Q: The target is the TF-B3 domain-containing protein from Tripterygium wilfordii. Its sequence is: MAFFEKTLTSTDVEKRLSIPTRCFAHFKGRIEGTHAVGLKVKDDKGQLMTFCCTTRKKGYKKPVFTKGWREYVRRKKLRAGDKIVFQPSGDEDGGVVYKIEAKRRITILGPQVWCNVSDA

The starting binder is: GQEENDHSPEARLERRALRFAFKQMLRQNPGIAASDENYQTLRAAFRANPEQMDELKRYYLEAQQ

Predicted complex (target, then binder):
């Protein structure tokens, strides 16, 4: 199962989300036979989105999220340093659905905590 | 928890201080969701750090003056 957490880089926010290496096999398997696949993704409120998962044609051919991901970044106003949690949300009929959460590190009177980011 | 042992003065102070801190956090960080999950995350962080919990209680009491 693909599960990852990632602290976002500037490139992730500005262009595309790079998938952690440990998850490559899962996402490349979803792309096999094509160069792209639409992944069904729900946010923390259950809103369904489609993230385009594709490989680069040059270099290491890493799977990345492009369309859909960028819309999510804009809606949540994500920035470098924010964290996402990406995981399966169930697999009952017709395919895999994923869930995404976006969190931001906040310091209040000492402790640092990761809190869910609201919609803009 | 209205029927359990949450009636102690210490438990009441802790709850009030945590809710005050949560409101402060939301005011200072407008991009953060006002959700129970975020409140529980904040609560867990303070409960894991007794010195910081004590500081929060002092801060809350001073703010009530």
């Amino acid at each position: 199962m693909a599960f990852f957490e990632k602290t976002l880089t500037s490139t992730d926010v500005e262009k595309r989300l790079s998938i952690p290496t440990r998850c490559f096999a899962h996402f490349k398997g979803r792309i096999e036979g094509t160069h792209a696949v639409g992944l069904k993704v729900k946010d923390d409120k259950g809103q369904l989105m489609t993230f385009c998962c594709t490989t680069r044609k040059k270099g290491y051919k890493k799977p990345v999220f492009t369309k859909g991901w960028r819309e999510y970044v804009r809606r949540k106003k994500l920035r470098a340093g924010d964290k996402i949690v990406f995981q399966p949300s169930g697999d009952e009929d017709g395919g895999v659905v994923y869930k995404i959460e976006a969190k931001r590190r906040i310091t209040i009177l000492g402790p640092q905590v990761w809190c869910n980011v609201s919609d803009a | 928890g209205q029927e359990e042992n949450d009636h102690s003065p210490e438990a009441r102070l802790e709850r009030r201080a945590l809710r005050f801190a949560f409101k402060q956090m939301l005011r200072q960080n407008p991009g953060i969701a006002a959700s129970d999950e975020n409140y529980q995350t904040l609560r867990a962080a303070f409960r894991a750090n007794p010195e910081q919990m004590d500081e929060l209680k002092r801060y809350y009491l001073e703010a009530q003056q």

A: All structures and binding effects discussed here are computed, and none is measured.

Q: Is alanine 33 to isoleucine, in the binder's loop, a favourable substitution?

A: No, it is predicted to be unfavourable. Ala33 makes a backbone hydrogen bond with the target's Asn116 and rests against Ser118. With isoleucine, no reliable binding arrangement emerges. Branching so near the backbone may disturb that pairing.

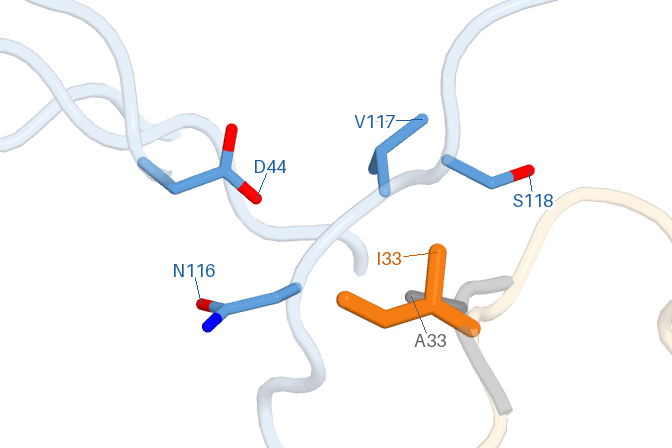
Alanine 33 to isoleucine near the target's Asn116 and Ser118, with the old side chain gray, the new one orange and target residues blue. Each close-up shows one of several predicted models, with close polar atoms joined by dashes; the text goes by what most predictions agree on, which may be fewer bonds.

Q: In which direction does threonine 41 to asparagine, in the second helix, push binding?

A: Predicted binding stays about where it is. Thr41 lies against the target's Val113, whereas asparagine hydrogen-bonds to the backbone of Trp114, apparently an even trade.

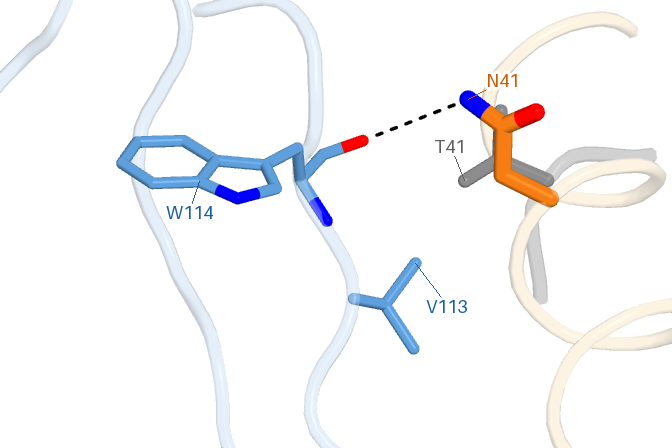
Threonine 41 to asparagine beside the target's Val113 and Trp114.

Q: Briefly, glutamate 37 to alanine in the same helix?

A: No real effect is predicted. Alanine gives up a salt bridge to the target's Lys103 and a hydrogen bond to Asn116, which it only grazes. It also removes a negative charge near Glu101, perhaps offsetting those losses.

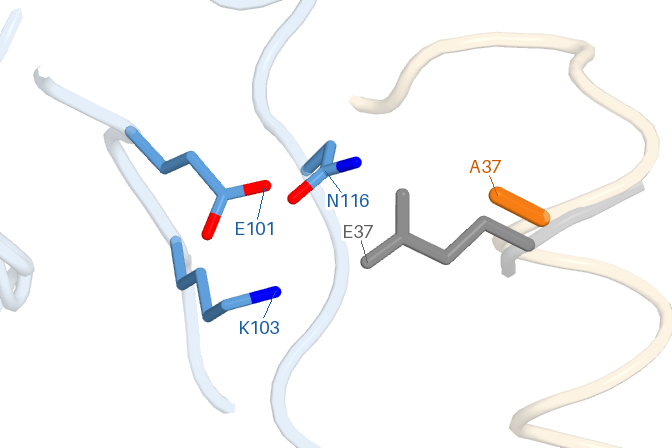
Glutamate 37 to alanine near the target's Glu101, Lys103 and Asn116.

Q: What is expected from glycine 31 to serine, in the loop, with glutamate 37 to lysine?

A: Little change in predicted binding. Ser31 keeps the backbone hydrogen bonds to the target's Ser118 and adds a bond to Arg104. Lys37 pairs with Glu101 but sits near the positive Lys103, so either charge meets both attraction and repulsion. Elsewhere, the binder's Leu42 gains contact with Ile108, while its Ile32 loses Arg104.

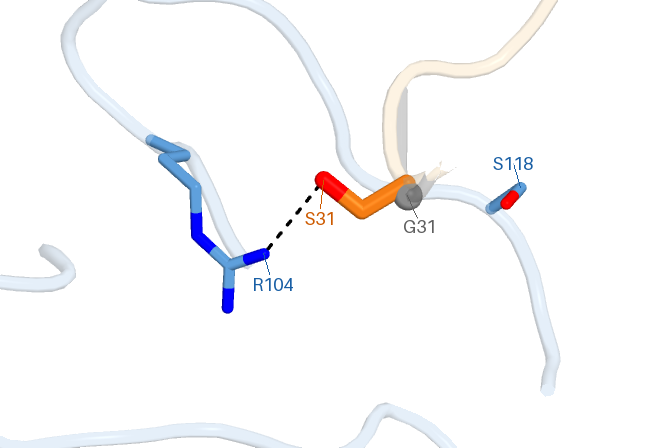
Glycine 31 to serine beside the target's Arg104 and Ser118.

Q: Is the next step, isoleucine 32 to leucine in the loop, favourable?

A: No, it is unfavourable in the prediction. Ile32 nestles against the target's Arg104, Ile106 and Cys115, and the leucine variant has no dependable placement. Both side chains are hydrophobic and equally large, so shape probably matters.

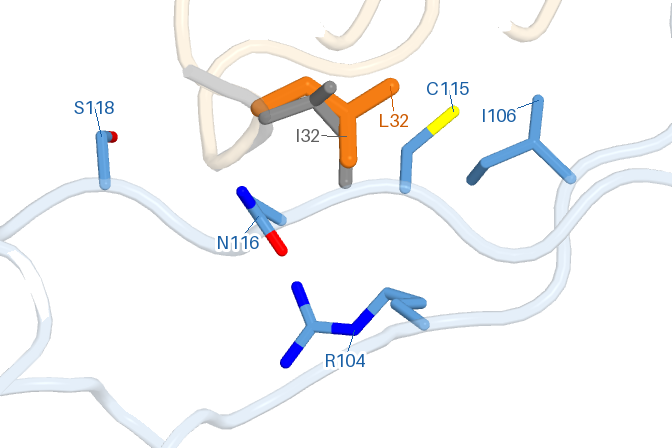
Isoleucine 32 to leucine among the target's Arg104, Ile106 and Cys115.

Q: Which way does binding go when isoleucine 32 to leucine joins phenylalanine 46 to tryptophan, in the second helix?

A: Downward, as modelled. Phe46 covers the target's Leu109 and Pro111, but the new complex is too uncertain to read. Leu32 is harmful alone, so the larger ring cannot be judged.

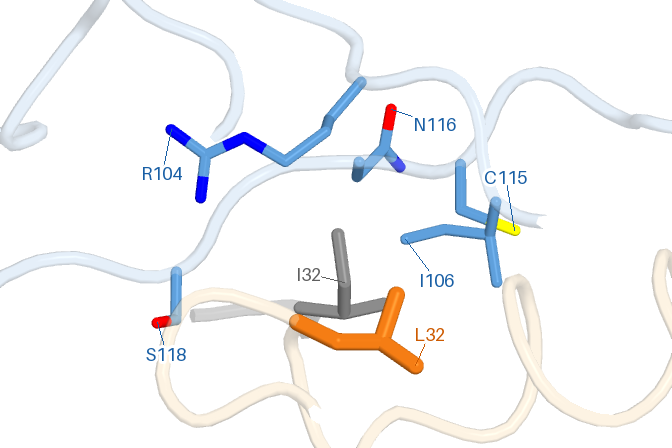
Isoleucine 32 to leucine near the target's Ile106 and Cys115.

Q: And glutamate 37 to alanine with arginine 47 to glutamine, both in the second helix?

A: Essentially no predicted effect. Ala37 again only brushes the target's Asn116, and neither side chain at binder position 47 holds a steady contact. The starting binder remains the best design so far.

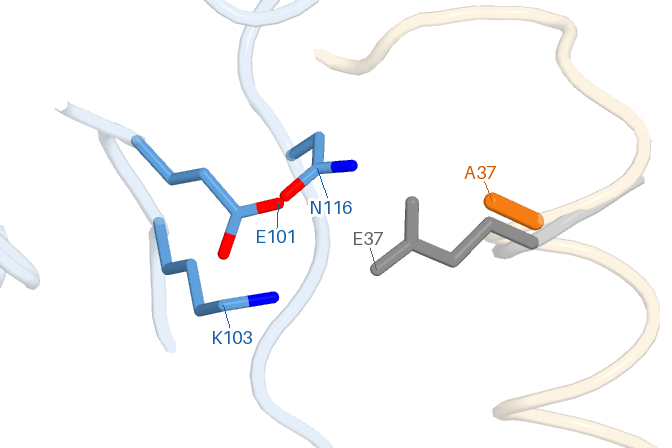
Glutamate 37 to alanine beside the target's Glu101, Lys103 and Asn116.

Q: What should we expect from methionine 25 to tyrosine, in the first helix, with alanine 63 to glutamate, in the third?

A: They are expected to diminish binding, and the variant has no convincing fit. Met25 sits on the target's Ile106, Ile108 and Cys115, while Ala63 has no lasting contact. A rigid ring crowding that hydrophobic patch is plausible, though neither substitution is tried alone.

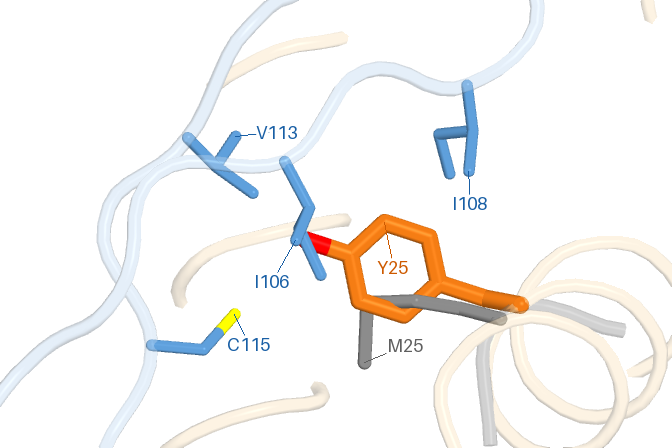
Methionine 25 to tyrosine near the target's Ile106, Ile108 and Cys115.

Q: Is threonine 41 to alanine favourable?

A: Yes, the predicted gain is large, making this the best design so far. Threonine presses on the target's Val113, whereas alanine only skims Val113 and Trp114. The binder's Glu37 also no longer lies close to Glu101. These contacts hardly explain the gain, but alanine favours helices more than threonine or asparagine, and its smallness may ease the fit.

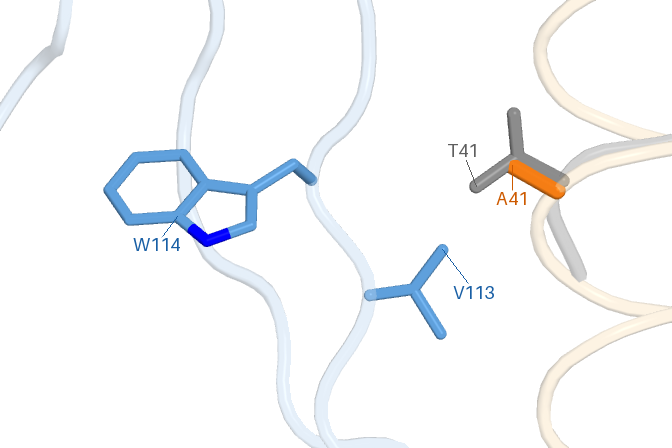
Threonine 41 to alanine beside the target's Val113 and Trp114.

Q: With Ala41 carried forward, where does isoleucine 32 to leucine push binding?

A: Sharply downward in the prediction. The packing on the target's Arg104, Ile106 and Cys115 again gives way to an uncertain complex, reinforcing the case for isoleucine's shape.

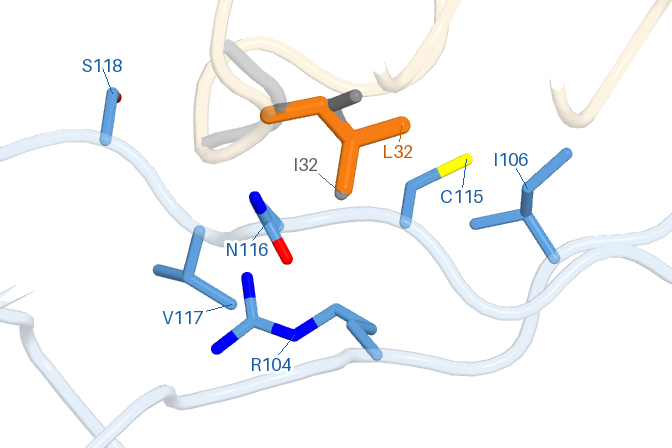
Isoleucine 32 to leucine beside the target's Arg104, Ile106 and Cys115.

Q: Briefly, methionine 25 to leucine with glutamine 52 to alanine, in the third helix?

A: They improve predicted binding, and both join the best design so far. Leu25 keeps the target's Ile106, Ile108 and Cys115 covered, while Ala52 retains Pro111 but lets go of Gly110. The binder's Phe46 picks up contact with Leu109, and its Glu37 is near Glu101 again. Less flexible side chains may cost less to hold in place, but the credit cannot be divided.

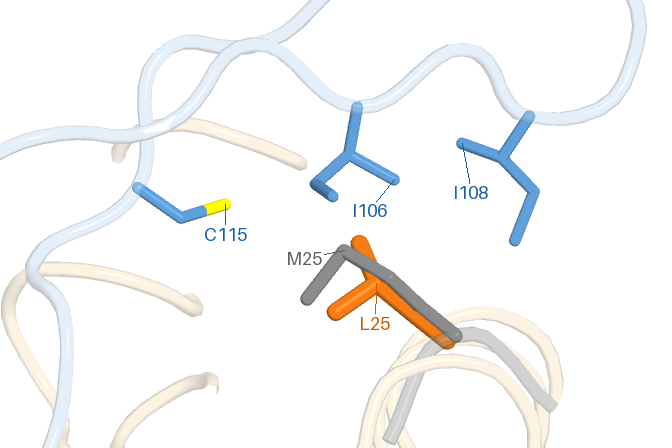
Methionine 25 to leucine against the target's Ile106, Ile108 and Cys115.

Q: What is the expected effect of glycine 31 to glutamate?

A: It is expected to diminish binding greatly. Glu31 keeps the backbone bonds to the target's Ser118 and lies against Arg104 in a salt bridge, while the binder's Ile32 loses Arg104. That loss also occurs in the neutral step with Ser31, so the contacts leave the drop unexplained. The loop may prefer a small residue.

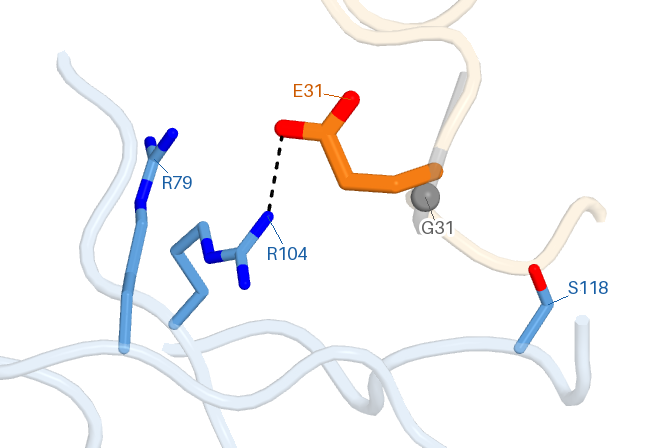
Glycine 31 to glutamate near the target's Arg79, Arg104 and Ser118.

Q: Is asparagine 38 to serine, in the second helix, favourable?

A: No, it is predicted to be strongly unfavourable. Serine preserves the hydrogen bond to the backbone of the target's Asn116 but loses asparagine's packing on Cys115 and Asn116. Although the binder's Ala33 now leans on Asn116, the shorter side chain probably leaves a gap.

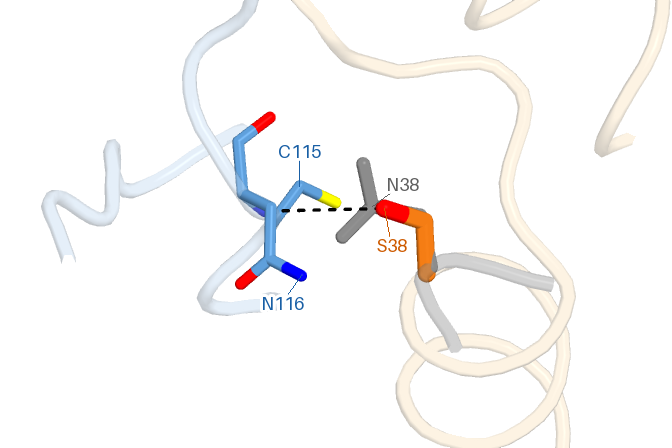
Asparagine 38 to serine beside the target's Cys115 and Asn116.

Q: In which direction do leucine 25 to arginine and alanine 33 to glutamate push binding?

A: Steeply downward, as computed, with no trustworthy arrangement. Leu25 covers the target's Ile106, Ile108 and Cys115, and Ala33 pairs with the backbone of Asn116. A charge on the hydrophobic patch is the likelier problem, though this step cannot separate the two.

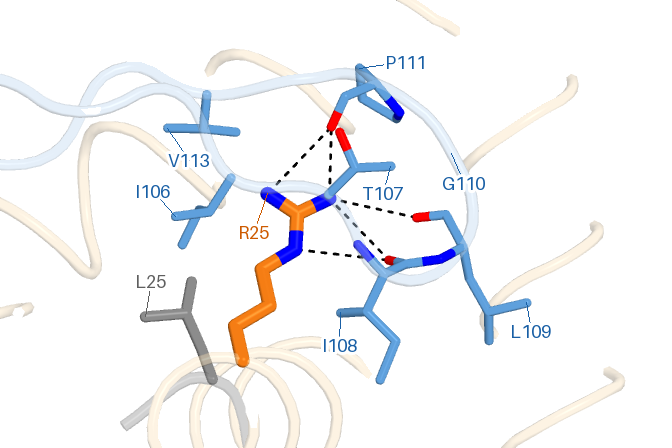
Leucine 25 to arginine near the target's Ile106 and Ile108.

Q: And glutamine 24 to leucine, in the first helix, with alanine 33 to glutamate?

A: They improve predicted binding, and both enter the best design so far. Gln24 scarcely reaches the target's Ile108, whereas leucine packs against Ile108 and Leu109, though the binder's Phe46 loses Leu109. Glu33 keeps alanine's contacts and adds a salt bridge to the target's Lys45, despite the nearby negative Asp44. Either substitution could supply the gain, and tolerance of Glu33 points to Arg25 as the previous step's problem.

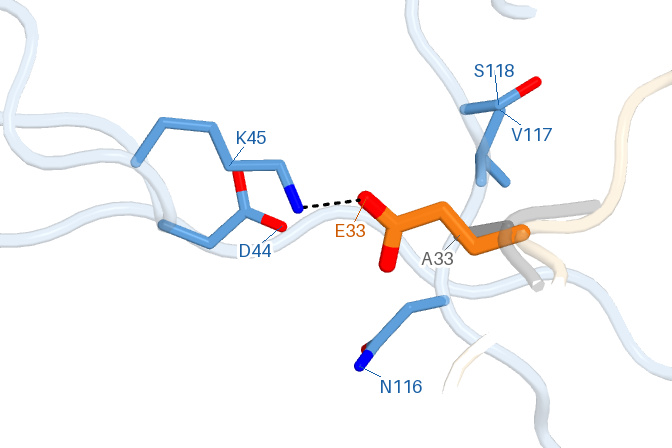
Alanine 33 to glutamate near the target's Asp44, Lys45, Asn116 and Ser118.

Q: What is expected from isoleucine 32 to glutamate?

A: A large fall in predicted binding, with no credible placement. Although the target's Arg104 is nearby, a carboxylate is presumably a poor replacement for isoleucine against Ile106 and Cys115.

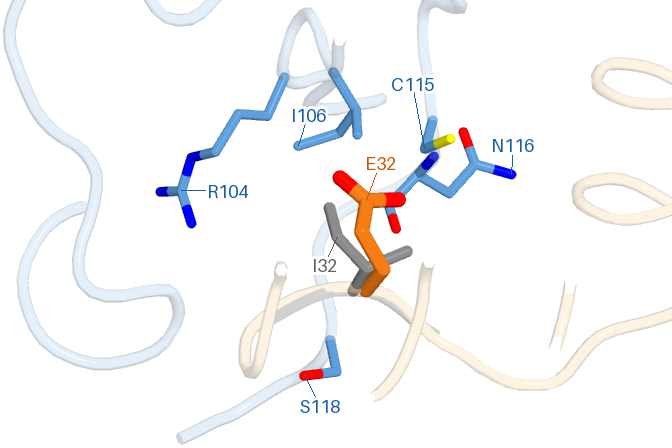
Isoleucine 32 to glutamate, overlaid on the earlier design's pose, near the target's Arg104, Ile106 and Cys115.

Q: Is asparagine 29 to glutamine, in the loop, favourable together with leucine 42 to histidine, in the second helix?

A: No, the pair is predicted to be very unfavourable, and the new contacts are uncertain. Asn29 rests on the target's Ile106, and Leu42 lightly touches Ile108 and Val113. Extra length in the loop or a polar ring beside hydrophobic residues could be responsible.

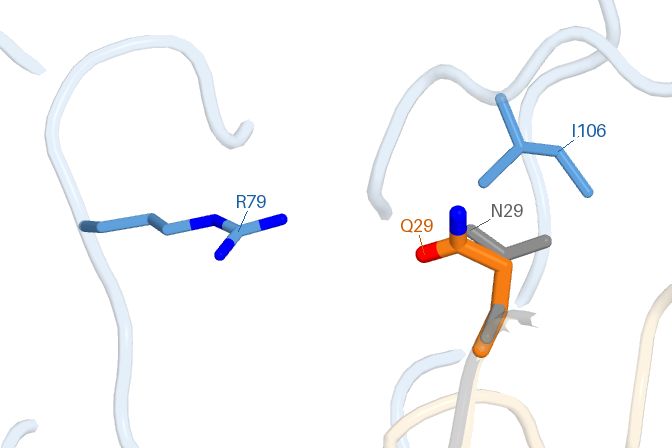
Asparagine 29 to glutamine near the target's Arg79 and Ile106.

Q: Where do glutamate 33 to asparagine and phenylalanine 46 to leucine push binding?

A: Far downward in the prediction, again without a reliable complex. Asparagine lacks the charge for a salt bridge to the target's Lys45, and leucine offers less surface than Phe46 lays on Ile108 and Pro111. Either may contribute.

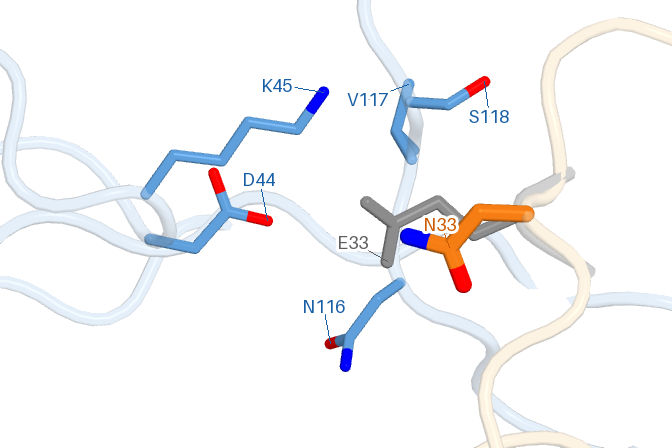
Glutamate 33 to asparagine near the target's Asp44, Lys45 and Asn116.

Q: Which design is best overall?

A: The one carrying Leu24, Leu25, Glu33, Ala41 and Ala52. It is predicted to bind far better than the start, with a confidently modelled interface. Its sequence is: GQEENDHSPEARLERRALRFAFKLLLRQNPGIEASDENYQALRAAFRANPEAMDELKRYYLEAQQ

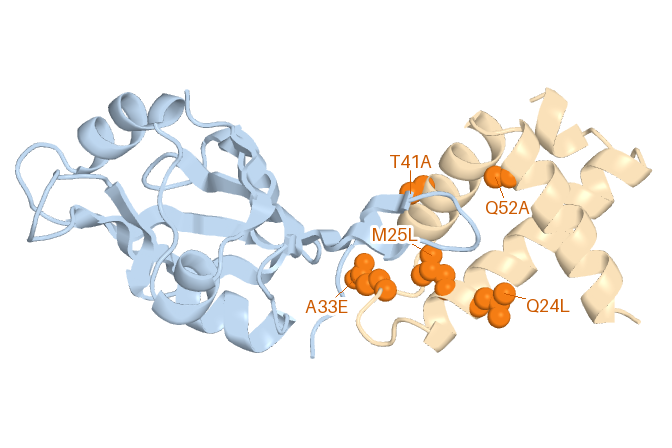
The final complex, with the target pale blue, the binder pale orange and side chains that differ from the start as orange spheres.

Q: What does this target want from a binder?

A: The predictions favour hydrophobic cover over the target's Ile106, Ile108, Leu109, Pro111 and Cys115, supplied by the binder's Leu24, Leu25, Ile32, Phe46, Ala52 and Tyr59, with Asn29 also against Ile106. They favour a loop whose backbone pairs with the target's Ser118 and Asn116, using a small residue at binder position 31 and alanine or glutamate at 33. In the second helix, Asn38 provides both packing and a hydrogen bond, and alanine at 41 gives the clearest single gain, while position 37 is tolerant.

They disfavour leucine or glutamate at binder position 32, glutamate at 31, isoleucine at 33 and serine at 38. Tyrosine and arginine at 25 look risky too, though they appear only in paired substitutions. Overall, a close fit seems to matter more than an added hydrogen bond or salt bridge.